# A nanobody interface with a DUF4946 protein

The target is a DUF4946 domain-containing protein from Pseudomonas aeruginosa.

Target sequence: RASEASDVEQLGSRQLATKLGPGGEKEASIELLSLKMMEEESVEIDGQFQSVFDVVQSGYRKAGLGSRCTTPIRSNLGGLASLETHCRISQGNEVLLTQIVAMALGQRAMYSLVYTASPANSVVYRQSYLRTRASLVLR

Starting nanobody, numbered sequentially along the chain: QVQLVESGGGLVRTGGSLRLSCAASGSSFEPFLVKWYRQAPGLQREWIATIFIFGRTKYASSVEGRFTGSRENEETVYLYLNNLEPEDTAVYYCEVYLGPFMNQYWGQGTQVTVSS

Backbone model:
Amino acid sequence: RASEASDVEQLGSRQLATKLGPGGEKEASIELLSLKMMEEESVEIDGQFQSVFDVVQSGYRKAGLGSRCTTPIRSNLGGLASLETHCRISQGNEVLLTQIVAMALGQRAMYSLVYTASPANSVVYRQSYLRTRASLVLR
Amino acid sequence: QVQLVESGGGLVRTGGSLRLSCAASGSSFEPFLVKWYRQAPGLQREWIATIFIFGRTKYASSVEGRFTGSRENEETVYLYLNNLEPEDTAVYYCEVYLGPFMNQYWGQGTQVTVSS
Repeated sequence: RASEASDVEQLGSRQLATKLGPGGEKEASIELLSLKMMEEESVEIDGQFQSVFDVVQSGYRKAGLGSRCTTPIRSNLGGLASLETHCRISQGNEVLLTQIVAMALGQRAMYSLVYTASPANSVVYRQSYLRTRASLVLR
Repeated sequence: QVQLVESGGGLVRTGGSLRLSCAASGSSFEPFLVKWYRQAPGLQREWIATIFIFGRTKYASSVEGRFTGSRENEETVYLYLNNLEPEDTAVYYCEVYLGPFMNQYWGQGTQVTVSS
């Protein structure tokens, strides 16, 4: 079983999914997204988090999936104050995936770090997510 | 923009097999999930299979045991159609959701015709 670490480029791009499993199958992923923001935008992290969250929830509904998430808590992502939530993604009564979603606002970008795993693998790779969250340097 | 292309359709006799492909133009193709649908003339579009990001699959009862979805590489998602019957004649479509925002895309469809 492999663990991962990544140095993430902060150019408004998407970075790295983690791959594990003795048969080569993917068991979890960690994804960093950065989106450039206009400097003049008056943006509060709570409102921005909710706006992004609503878009993602709409996508899950279109896909025929449900998503139930915890009330966001304050945390730290790459040195920035962040909001973090834990979600269970289901179809009917069956939970298919779990996610941890962290979001932070930098000076010129919004960052989101997303950990996705099957329920069986959720705990297995959580330390890789925590190390990634702590090791990033975001501005 | 992402454009999806289905391929692999064609004419086959009853009992035959086909492999359908769903692929995207552009850079890497790692969909969060892929759904397959089919639509016969005059009928409503029918969901038939879902292939999830980590290989989990689900099937409509009408095709379970005969059709198999697969993610064999990072470029293409497949649907294997086995033991085809004339009632499987339809245009087959893939619907793709790409993360992290769950953006939705549809392919143009590929025709499957099963002769008696």

All structures and shifts in binding described here are computed predictions, untested by experiment.

## The three binding loops

The first variant is L33Q+K35F+Y97Q. Binder Leu33 rests on target Leu65, while binder Lys35 and Tyr97 hydrogen-bond to the target backbone at Ala63 and Lys62, respectively. Predicted affinity falls sharply. No reliable pose emerges, possibly because the hold on this helix end is lost, though no single replacement can be blamed. The starting sequence remains the working design.

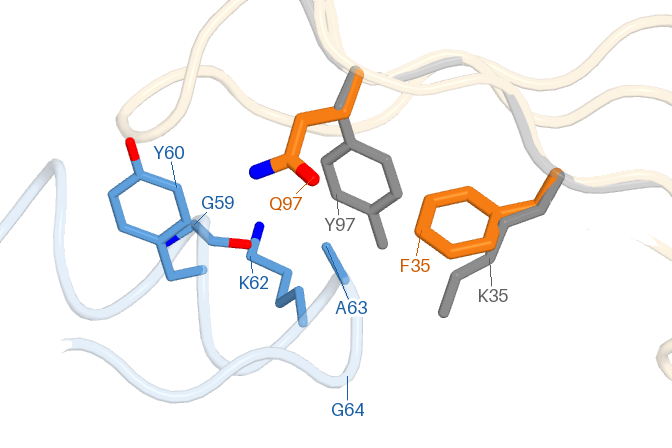
K35F+Y97Q laid onto the earlier pose near target Lys62 and Ala63, with old side chains gray, new ones orange and target residues blue. Here and below, any dashes link polar atoms that lie close in one sampled model; the text counts only contacts that most of the models share.

In F32W+R56H+F101K, the outgoing Phe32 touches target Tyr60 and Leu97, Arg56 pairs with target Glu94, and Phe101 lies against target Leu33, Leu35 and Val52. The variant scores below the working design. Trp32 trades target Tyr60 for Gln99 and Thr116, His56 meets target Leu96 without the salt bridge, and Lys101 only grazes the surface. A charge facing hydrophobic residues may contribute to the loss.

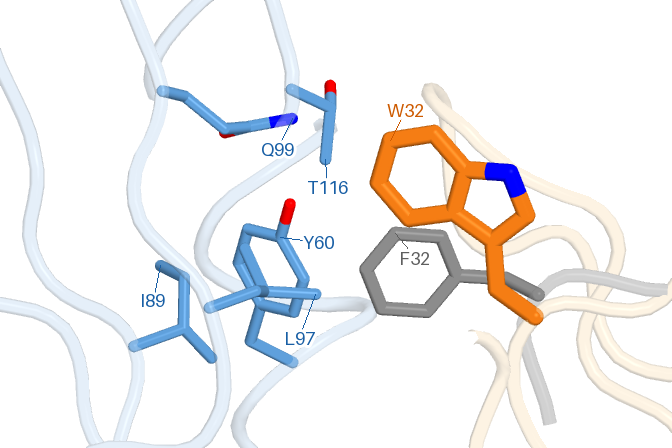
F32W beside target Tyr60, Leu97, Gln99 and Thr116.

F32W+Y97N+F101Y replaces the same two phenylalanines, along with the Tyr97 that lies over target Lys62 and Ala63. The predicted loss is large. With no dependable pose the cause is uncertain, but this variant, like the first, swaps the ring at binder position 97 for a smaller polar group.

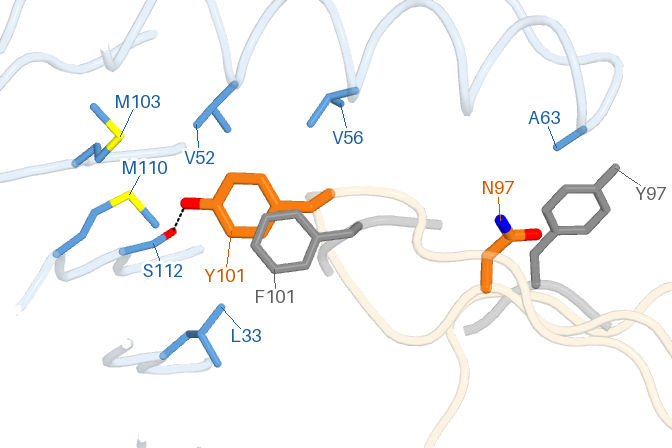
F101Y and Y97N with target Leu33, Val52, Val56 and Ala63.

Q104H alters a CDR3 glutamine that just brushes target Lys62. It is predicted to impair binding. Histidine makes equally little contact. Elsewhere some packing is gained, while binder Ile53 leaves target Leu97 and binder Glu74 loses its salt bridge to target Lys26. The local contacts do not explain the result.

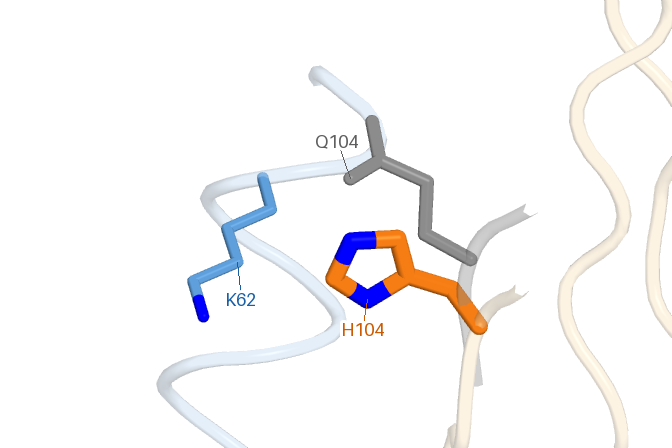
Q104H next to target Lys62.

## The face of the target's strands

P100F replaces a CDR3 proline that rests on target Leu33. Predicted affinity rises greatly, and this variant becomes the working design. Phe100 keeps that contact, which neighboring Phe101 gives up, and reaches Val52, Phe53 and Val56 on the target's helix and Val101 and Val114 on its strands. The ring probably fills a hydrophobic hollow too deep for proline.

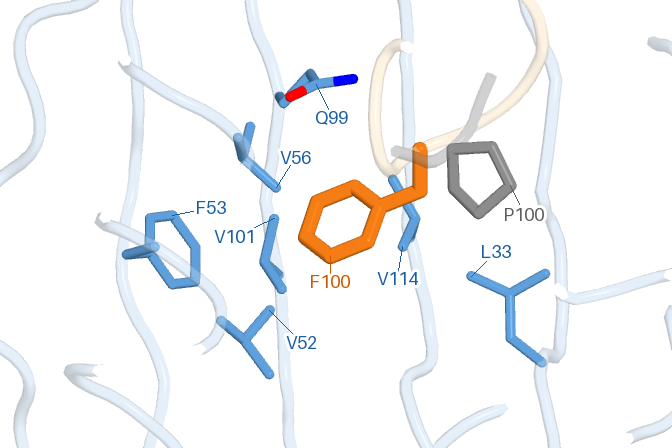
P100F among target Leu33, Val52, Phe53, Val56, Val101 and Val114.

I53D+R56I+Q104H removes the isoleucine on target Leu97, the arginine paired with target Glu94 and the glutamine now against target Lys62. Predicted binding is essentially unchanged, and the replacements are not kept. Asp53 forms a salt bridge to target Lys26 as binder Glu30 loses its own, Ile56 covers target Leu96 and Leu97, and His104 stays on target Lys62. Gains and losses may cancel.

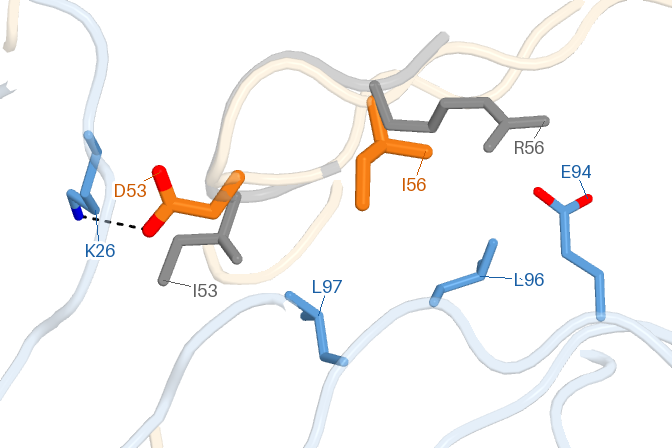
R56I and I53D with target Lys26, Glu94, Leu96 and Leu97.

## CDR3 along the target's helix

Y97E+N103S+Y105R changes Tyr97, which sits on target Lys62 and Ala63, and two binder residues with no lasting target contact. It scores far below the working design and yields no trustworthy pose. Glutamate might seem suited to a nearby lysine, but loss of the ring is again a plausible, unisolated cause.

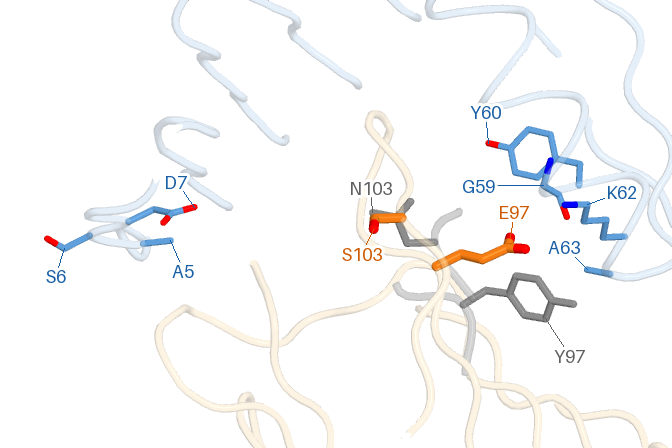
Y97E and N103S near target Ser6, Asp7, Lys62 and Ala63.

N103P alone replaces the asparagine, which has no steady partner on the target. The result is a large predicted loss. Proline finds no partner either, yet contacts change across the interface, and binder Phe100 parts from target Leu33. Proline restricts the backbone and lacks an amide hydrogen, so it may distort CDR3.

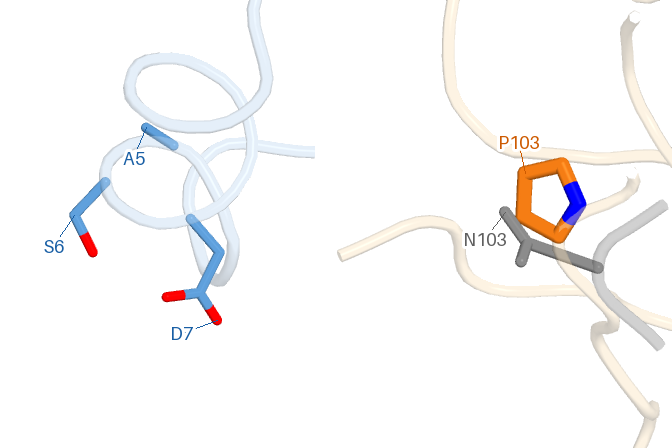
N103P with target Ala5, Ser6 and Asp7.

Y97F removes the hydroxyl from the tyrosine that hydrogen-bonds to the backbone of target Lys62. Predicted affinity holds about level, and the working design stays as it is. Phe97 loses the bond but still covers target Lys62 and Ala63, suggesting that the ring matters more than the hydroxyl.

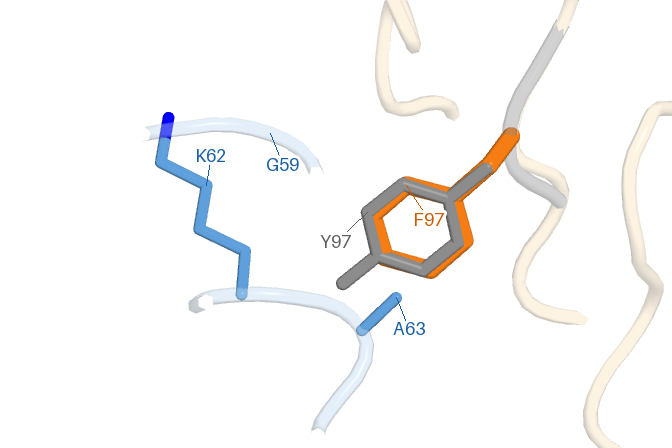
Y97F beside target Gly59, Lys62 and Ala63.

M102L exchanges a methionine lying against target Gly59 and Tyr60. It scores about even with the working design and is not adopted. Leucine makes the same contacts, so either medium-sized hydrophobic side chain appears to suit this stretch of helix.

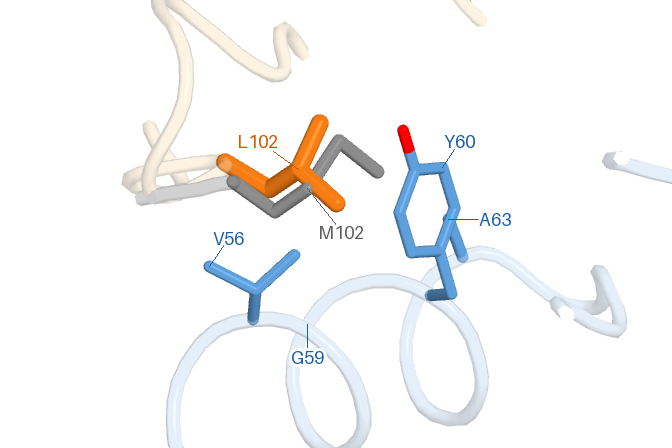
M102L with target Val56, Gly59, Tyr60 and Ala63.

## CDR1, CDR2 and the hydrophobic center

In S28R+L33E+F100L, the outgoing Ser28 skims target Arg14, binder Leu33 touches target Leu65, and Phe100 occupies the hollow between helix and strands. The variant is predicted to impair binding severely. The pose moves, and Arg28 gains a backbone hydrogen bond with target Arg14, but Glu33 makes little contact and Leu100 reaches only target Leu33 and Leu35. A poorly filled hollow and a charge beside nonpolar residues could both contribute.

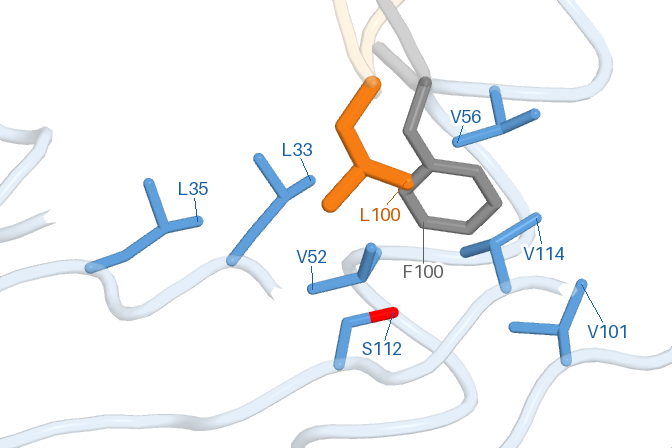
F100L among target Leu33, Leu35, Val52, Val56, Val101 and Val114.

R56I by itself removes the binder's arginine salt bridge to target Glu94. It brings a predicted gain and joins P100F in the working design. Ile56 lies on target Leu96 and Leu97, and burying these leucines is probably worth more than an ion pair that competes with water. The earlier neutral combination now suggests that I53D, Q104H or both offset this benefit.

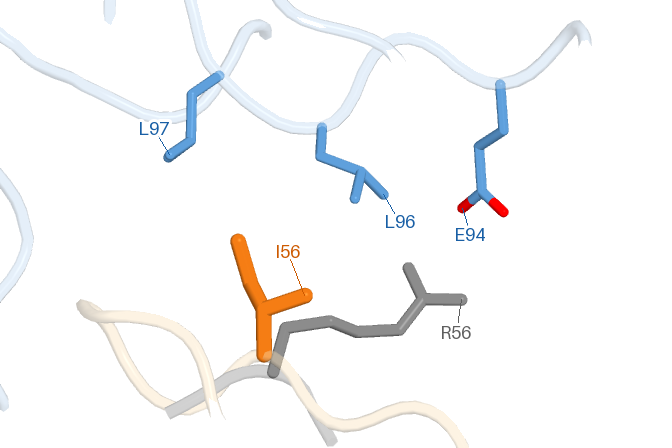
R56I beside target Glu94, Leu96 and Leu97.

S28I+Y97F+N103L replaces Ser28 and Asn103, neither in steady contact, and Tyr97, here hydrogen-bonded to the target backbone at Lys62 and Ala63. The variant scores above the working design, and all three replacements are carried forward. Ile28 settles against target Gly12, Ser13 and Arg14, with backbone hydrogen bonds to target Glu9 and Arg14. Binder Ser27 and Phe29 also engage this region. Phe97 retains the ring's packing, and Leu103 hardly reaches target Glu9. The new CDR1 contacts are a plausible source of the gain, although no variant isolates S28I.

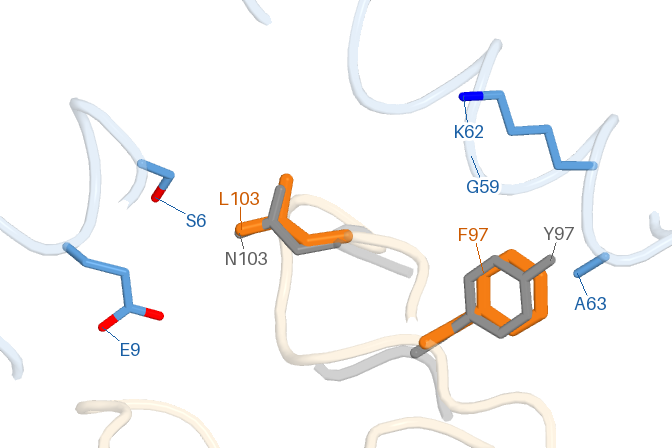
Y97F and N103L with target Ser6, Glu9, Lys62 and Ala63.

## Aromatic residues of CDR2 and CDR3

I28A+F54Y+F101W changes Ile28 on the target's Arg14 strand, Phe54 on a target patch including Lys26, Ala28, Leu97 and Thr116, and Phe101, now on target Val8. Predicted affinity falls steeply. Tyr54 keeps its packing and adds hydrogen bonds to target Ser29 and Thr116, while Trp101 reaches target Leu33, Leu35, Val52 and Met110. However, binder Ala28 makes scant contact and Phe29 loses its packing. Loosening CDR1 may outweigh the additions, but the three effects cannot be separated.

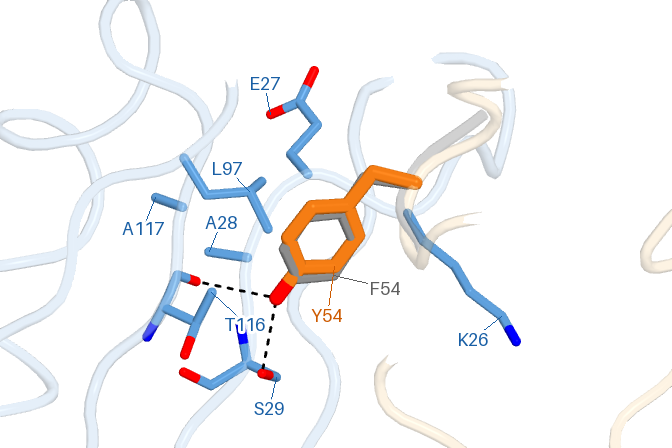
F54Y with target Lys26, Ala28, Ser29, Leu97 and Thr116.

F97L puts leucine in place of the ring covering target Lys62 and Ala63. It scores far below the working design. Leu97 has no lasting contact, the binder shifts, and CDR1 loses contacts with target Val8 and Glu9. Hydrophobicity alone seems insufficient here, and the reach and flat face of a ring may help orient the whole binder.

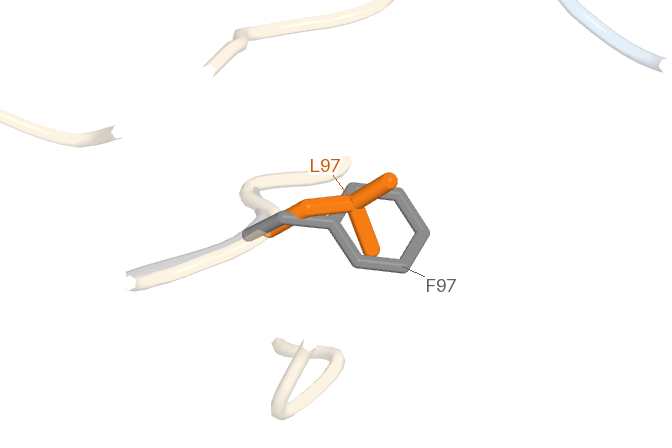
F97L, with the earlier binder laid onto the new pose.

## The interface as a whole

The best design overall is S28I+R56I+Y97F+P100F+N103L. It has a confidently modelled interface and is predicted to bind far better than the starting nanobody.

Final sequence: QVQLVESGGGLVRTGGSLRLSCAASGSIFEPFLVKWYRQAPGLQREWIATIFIFGITKYASSVEGRFTGSRENEETVYLYLNNLEPEDTAVYYCEVFLGFFMLQYWGQGTQVTVSS

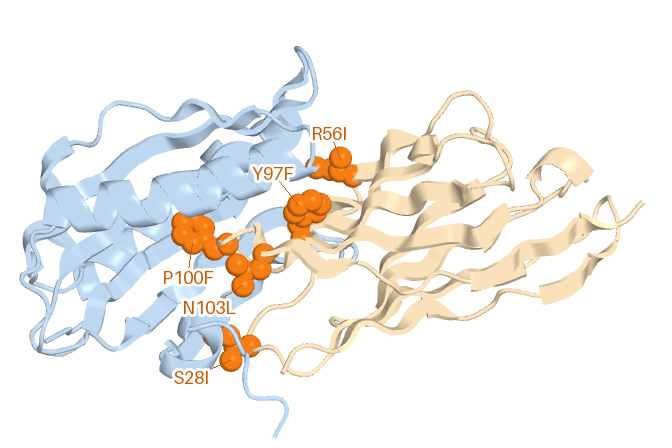
The final complex, with the target pale blue, the binder pale orange and side chains that differ from the start as orange spheres.

The predictions favor broad hydrophobic coverage of this target. On the binder, that means phenylalanine at 100 between the target's helix and strands, isoleucine at 56 on target Leu96 and Leu97, and phenylalanine or tyrosine at 97 over the helix end. Methionine and leucine serve about equally at 102. Isoleucine at 28, beside target Arg14, also appears favored, though only on the evidence of combined replacements. Binder Phe32, Phe52 and Phe54 supply further packing, while Lys35 bonds to the backbone of target Ala63 and Lys58 pairs with target Glu94.

The predictions disfavor leucine at binder position 97, proline at 103 and histidine at 104. Less certainly, they argue against polar or charged replacements at 33, nonaromatic polar residues at 97, lysine at 101 and smaller side chains at 28 or 100. Added hydrogen bonds or salt bridges give no assurance of a predicted gain when hydrophobic packing is lost along the way.